# Shaping a nanobody against an OmpR/PhoB-type domain

The target, an OmpR/PhoB-type domain-containing protein from Alphaproteobacteria: MKPTAYYERRIVELETEVERLTQVAEADRGKRAPLEWGLTPAENAIVCRLAFRELASVESLRMAAGSKSNGTVRVQLHNAKRKLKPHGYTIRNIYGHGYTVSDRLKLKREICGA

The starting nanobody: QVQLVESGGGLVQAGGSLRLSCAASGRIDSNYVMGWFRQAPGKERDIVAAIFWSGGTAYYADSVKGRFTISRDNAKNTVYLQMNSLKPEDTAVYYCNAFNIDGGPGPEDGSWGQGTQVTVSS

This is the structural model for those sequences.
Amino acid sequence: MKPTAYYERRIVELETEVERLTQVAEADRGKRAPLEWGLTPAENAIVCRLAFRELASVESLRMAAGSKSNGTVRVQLHNAKRKLKPHGYTIRNIYGHGYTVSDRLKLKREICGA
Amino acid sequence: QVQLVESGGGLVQAGGSLRLSCAASGRIDSNYVMGWFRQAPGKERDIVAAIFWSGGTAYYADSVKGRFTISRDNAKNTVYLQMNSLKPEDTAVYYCNAFNIDGGPGPEDGSWGQGTQVTVSS
């Protein structure tokens, strides 16, 4: 196999995987919590991911938010928790394995573009 | 607050199976997570499996994945733990837990059953 043929095949494989991961990351595209809650775009993505799944891993939330690190996601989660509290929603880490939100079905109904 | 009553513990040979049941009294709503913890002598109480009451999403500790199955029956307000391929290391007191996601920091602030002994002989 020529070296260029190897790299061409590898590029196609990587492009295919990038497309798959992008579709997972953007699964909730267009969904938006009420604007008056003051969520940034990343925080909105996190809140929407939590609203449409009973349990979301930190990696799933990172992909939704488009964040480069789990540390950044944890800061975004902290800010989202603070902004949701006045509206009656609690975000919790469950057994160190992922995050969930209270009253998820009610929250889901407040999100536009569902 | 809910009250929890466990049953189904006992003595079983390694490789055997047991099914634990936990009946809840009181109101269980969509914010509840129910589950099973276990405590072996001289060890801390550890999570085994949990299930979200609303949608039924299940969580399993790594040590029991593929061997244990948690399930629920909403009509009976009951959670089950099917334990297959039991090992001596599974020997412990098994506790049912129910906690409300809004009701405190975690399972420690929820309701606990009395515990049921599971003993797995080699």

The site spans target strand residues R92, I94, H97 and T100, neighbouring Y95, and loop residues E54, L55, S102 and D103. The nanobody's CDR2 meets E54 and L55, its CDR3 lies along R92 and S102, and its framework rests against Y95. Numbering is sequential along each chain, rather than by an antibody scheme.

Every structure and outcome here is computed, and none is measured. Each step makes replacements in the template, the best design so far, and is compared with it.

## 1. I101R/D109E

What does I101R/D109E do to the starting design? Predicted affinity falls sharply, and no reliable pose emerges. In CDR3, I101 packs against target R92, T100 and S102, while D109 makes no lasting contact. Arginine may be repelled by target R92, though the pair leaves the cause uncertain.

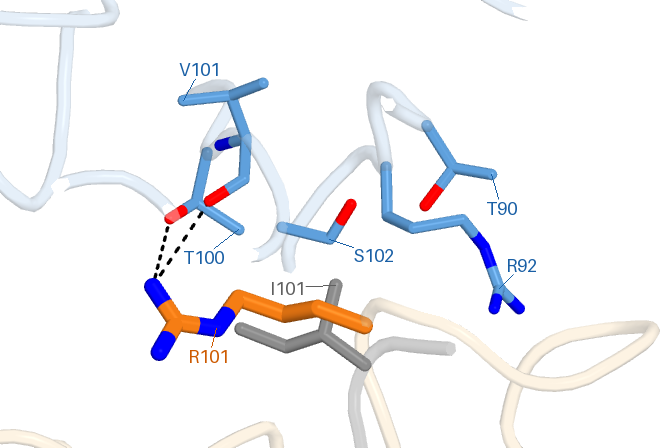
I101R beside target R92, T100 and S102, with the old side chain gray, the new one orange and the target blue. Only one of the repeated predictions is pictured each time, with dashes for its possible hydrogen bonds; the discussion ignores those that don't recur across predictions.

## 2. F52N/G56F

How does CDR2 take F52N/G56F? The variant ranks far worse, without a dependable pose. The F52 ring lies against target E54, L55 and T100, and the G56 backbone hydrogen-bonds to E54. Asparagine offers less packing surface, and phenylalanine may strain a loop shaped around glycine.

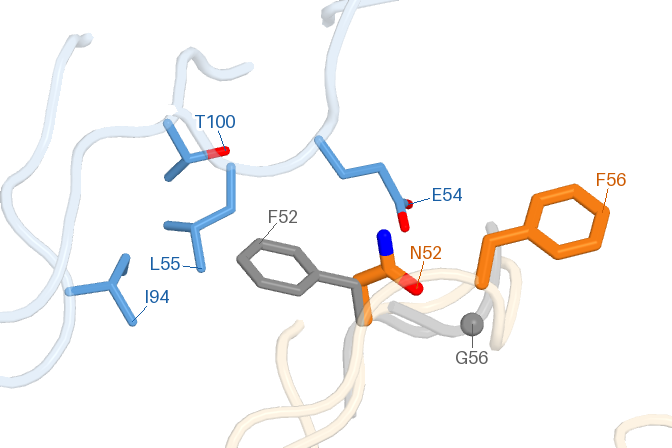
F52N/G56F laid onto the template's pose, near target E54, L55 and T100.

## 3. S54R/I101V

What about S54R/I101V? The pair is predicted to be very harmful, leaving the binder's placement unclear. Binder S54 only grazes target E54 and L105, so arginine adds untested bulk there. Valine shortens the side chain that packs on target R92, and either replacement could be responsible.

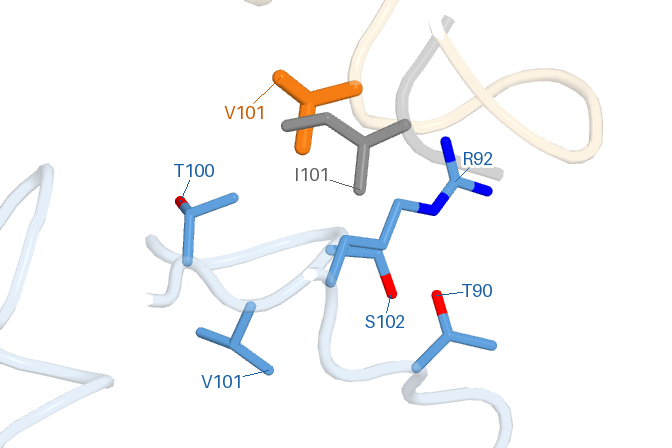
I101V near target R92, T100 and S102.

## 4. I101N

Does a polar side chain, I101N, suit this spot? Predicted affinity rises, and this becomes the template. Isoleucine's packing and backbone bond to target R92 give way to hydrogen bonds with target T100 and the backbones of V101 and D103. These apparently outweigh losses nearby: binder N31 lets go of target S102 and the D103 backbone, and binder D102 releases target T90.

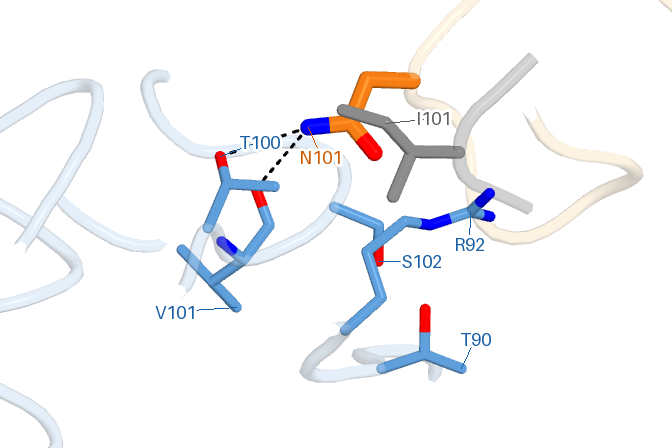
I101N among target R92, T100, V101 and S102.

## 5. F99W/P105D

What follows from F99W/P105D in CDR3? The design ranks much worse and has no trustworthy pose. F99 packs on target I94, and P105 brushes target R92. Tryptophan enlarges the ring while aspartate removes proline's backbone restraint, and this step cannot separate the two effects.

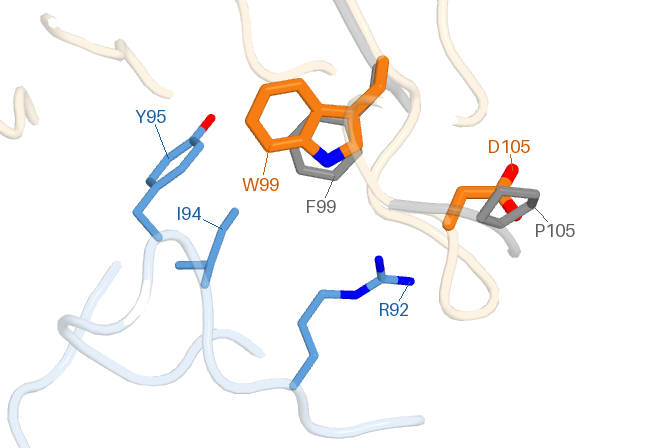
F99W/P105D laid onto the template's pose, by target R92, I94 and Y95.

## 6. G103V/P105G

Can the loop accommodate G103V/P105G? Predicted affinity drops steeply, with no convincing pose. Both original residues merely skim target R92, G103 also skimming T90 and S102, so contacts explain little. Restricting a glycine and loosening a proline may reshape CDR3.

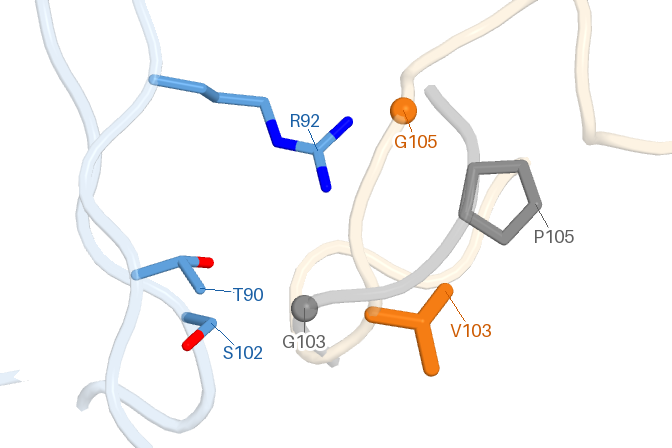
G103V/P105G laid onto the template's pose, near target T90, R92 and S102.

## 7. V33W/F99D

Where does V33W/F99D lead? It ranks far worse, and the complex cannot be modelled with confidence. V33, in CDR1, only grazes target Y95 and may lack room for tryptophan. Aspartate puts a charge where F99 covers hydrophobic target I94, a likely mismatch.

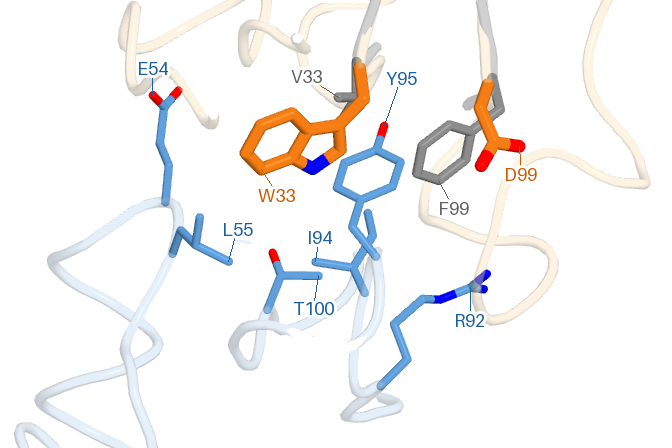
V33W/F99D laid onto the template's pose, around target R92, I94 and Y95.

## 8. V33G/S54T

What happens with V33G/S54T? A large loss of affinity is predicted, along with an uncertain pose. V33 sits lightly against target Y95, and binder S54 against target E54, R104 and L105. Such faint contacts do not explain the result.

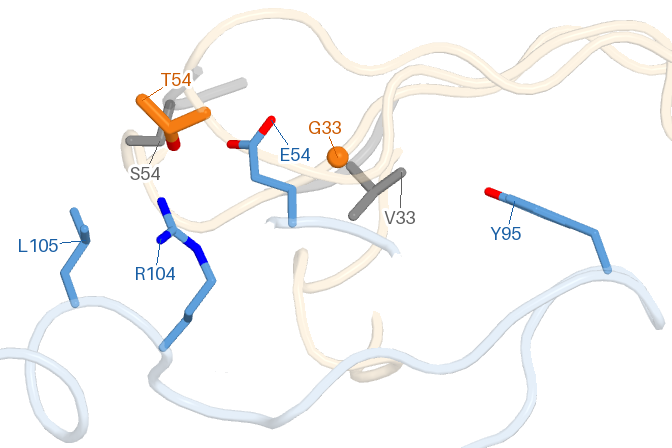
V33G/S54T laid onto the template's pose, near target E54, Y95, R104 and L105.

## 9. F99I/D102S

How does F99I/D102S fare? It ranks far worse, with no settled pose. Isoleucine stays hydrophobic but lacks the flat ring that meets target I94. Serine removes a charge that, in this template, hardly reaches target S102 and D103. Neither can be blamed alone.

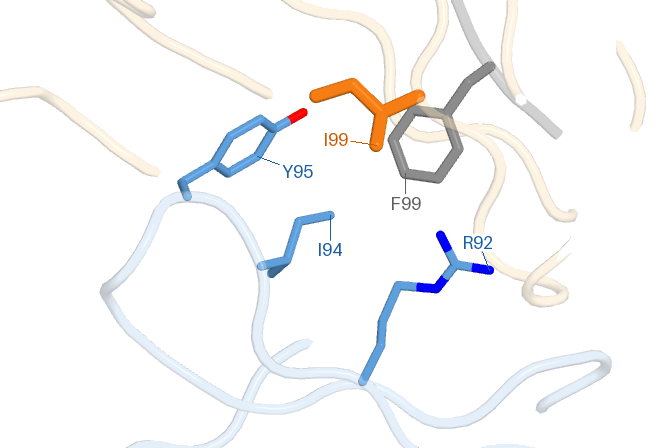
F99I laid onto the template's pose, beside target R92, I94 and Y95.

## 10. N101R/E108D

What comes of N101R/E108D? Predicted affinity falls a long way, and the pose becomes unreliable. The replacement removes the asparagine that bonds to target T100 and V101, while E108 has no steady contact. As in step 1, arginine beside target R92 is the likelier culprit.

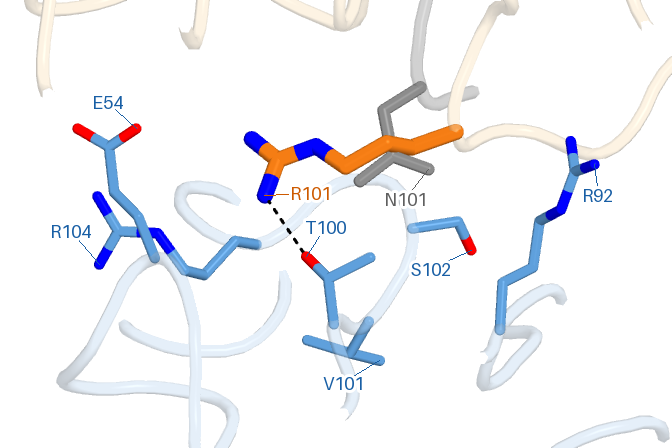
N101R near target R92, T100, V101 and S102.

## 11. N101I/D102K

And N101I/D102K? The pair is predicted to be helpful and becomes the template. Isoleucine gives up asparagine's bonds and regains its original contacts, and binder N31 recovers its own. Lysine forms a salt bridge with target D103, packs on S102 and hydrogen-bonds to the G88 backbone.

This design differs from the start only by D102K, so lysine earns the credit for the net gain. It probably works by turning repulsion from target D103 into attraction.

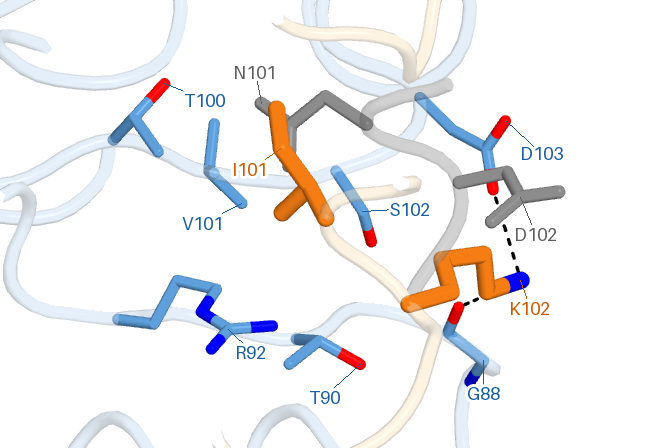
N101I/D102K with target G88, R92, S102 and D103.

## 12. F99I

What does F99I do by itself? The design ranks worse. Beyond target I94, isoleucine now packs on R92 and Y95 and bonds to Y95 through its backbone. Yet binder G56 and T57 lose their backbone bonds to target E54, and I101 loses its bond to R92. The local gains seem to come at the cost of shifting the interface.

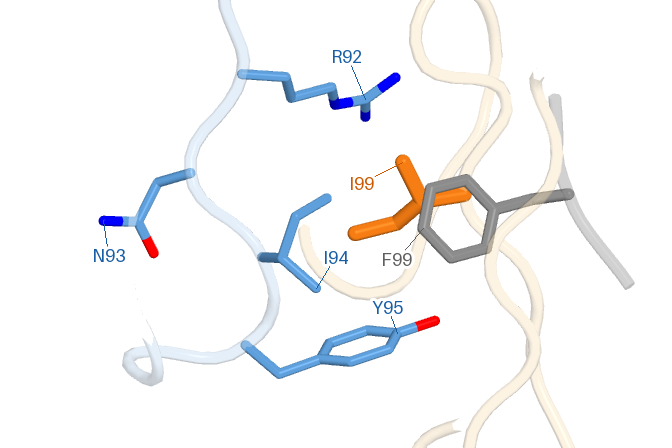
F99I against target R92, I94 and Y95.

## 13. F52K/K102N

What is the effect of F52K/K102N? It is predicted to be severely harmful, yielding no credible pose. Lysine replaces the ring lying on target L55 and T100, and neutral asparagine cannot keep the salt bridge to target D103. Both sides of the interface are plausibly weakened.

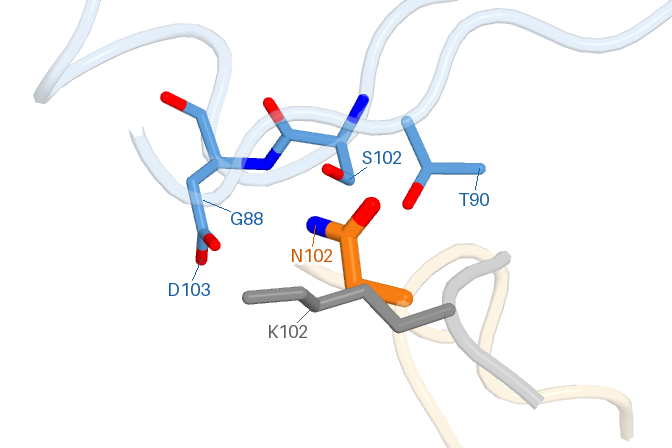
K102N laid onto the template's pose, near target G88, S102 and D103.

## 14. V33Y/F52M

How about V33Y/F52M? The variant ranks much worse, with its position on the target unresolved. Tyrosine may crowd the spot where V33 brushes target Y95. Methionine is hydrophobic, but may not reproduce the flat face F52 presents to target E54, L55 and T100.

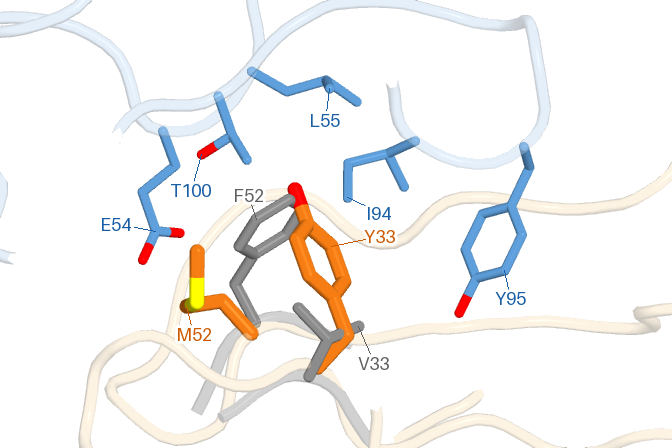
V33Y/F52M laid onto the template's pose, near target E54, L55, Y95 and T100.

## 15. F99W/G103S

What does F99W/G103S bring? Predicted affinity rises, and both replacements enter the template. Tryptophan extends the packing from target I94 to R92 and Y95, while serine makes no stable contact. Binder F52 also reaches target I94, though I101 leaves target T100 and P105 loses a backbone bond to R92.

The broader ring is a plausible source of the gain, but it is not isolated. Step 5 also contained F99W, so the surrounding sequence evidently matters.

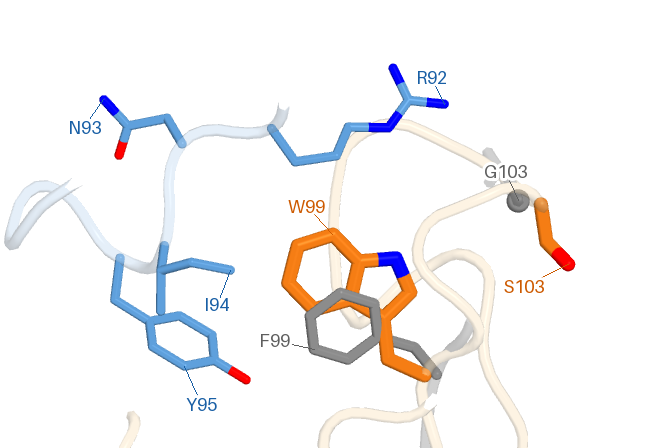
F99W/G103S near target R92, I94 and Y95.

## 16. G104Q/P107Y

What follows from G104Q/P107Y? The design ranks better and is carried forward. Glutamine only grazes target R92, where glycine made a backbone bond, and tyrosine gives up proline's packing on target Y95. Framework F37 and I47 also leave Y95, and binder N31 leaves target S102.

Meanwhile binder Y59 gains packing on target L55 and I94, and the K102 backbone bonds to R92. Any benefit therefore seems indirect, perhaps from a reseated CDR3.

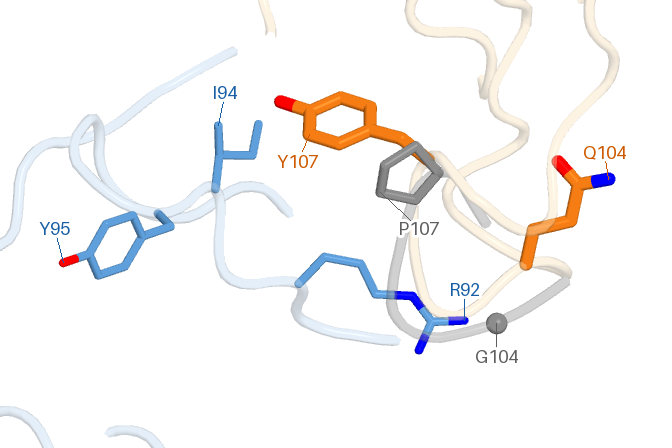
G104Q/P107Y near target R92, I94 and Y95.

## 17. W99Y

Can another aromatic serve, as in W99Y? Predicted affinity falls heavily, and no pose is convincing. W99 packs on target R92 and I94. Tyrosine's smaller ring and added hydroxyl may fit that surface poorly, though the contacts alone do not explain so large a drop.

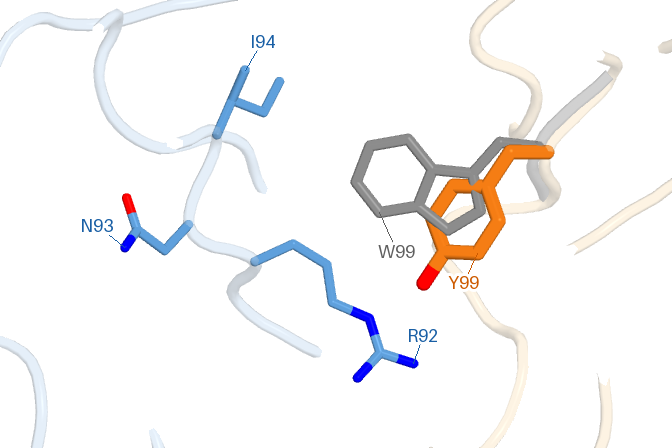
W99Y laid onto the template's pose, by target R92, N93 and I94.

## What the target wants

The best design is that of step 16, carrying F99W/D102K/G103S/G104Q/P107Y. It ranks far better than the start, with a confidently predicted interface.

Its sequence: QVQLVESGGGLVQAGGSLRLSCAASGRIDSNYVMGWFRQAPGKERDIVAAIFWSGGTAYYADSVKGRFTISRDNAKNTVYLQMNSLKPEDTAVYYCNAWNIKSQPGYEDGSWGQGTQVTVSS

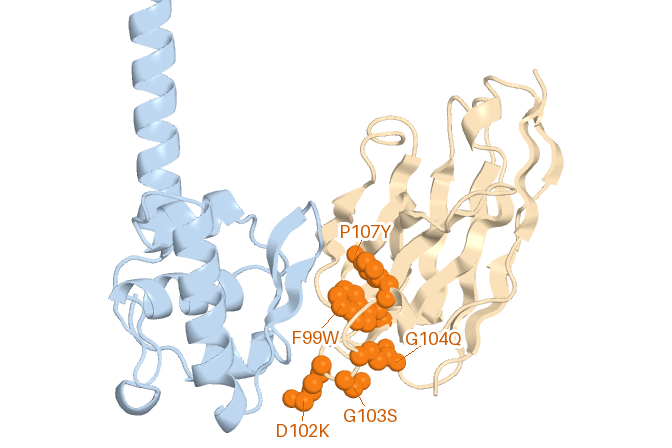
The final complex, with the target pale blue, the binder pale orange and side chains that differ from the start as orange spheres.

The predictions favor lysine at binder position 102, opposite target D103, which binder N31 also hydrogen-bonds. Position 99 does best with phenylalanine or tryptophan over target I94. Position 101 accepts isoleucine for packing or asparagine for hydrogen bonding.

In CDR2, the favored designs keep F52 and Y59 packed around target L55 and I94, with G55, G56 and T57 bonding to target E54 through their backbones. Framework packing on target Y95 appears dispensable.

The predictions disfavor isoleucine or tyrosine at binder position 99, and probably arginine at 101. Every variant replacing binder V33, F52, S54 or P105 also ranks far worse, but each carries a second replacement, so those warnings are less certain.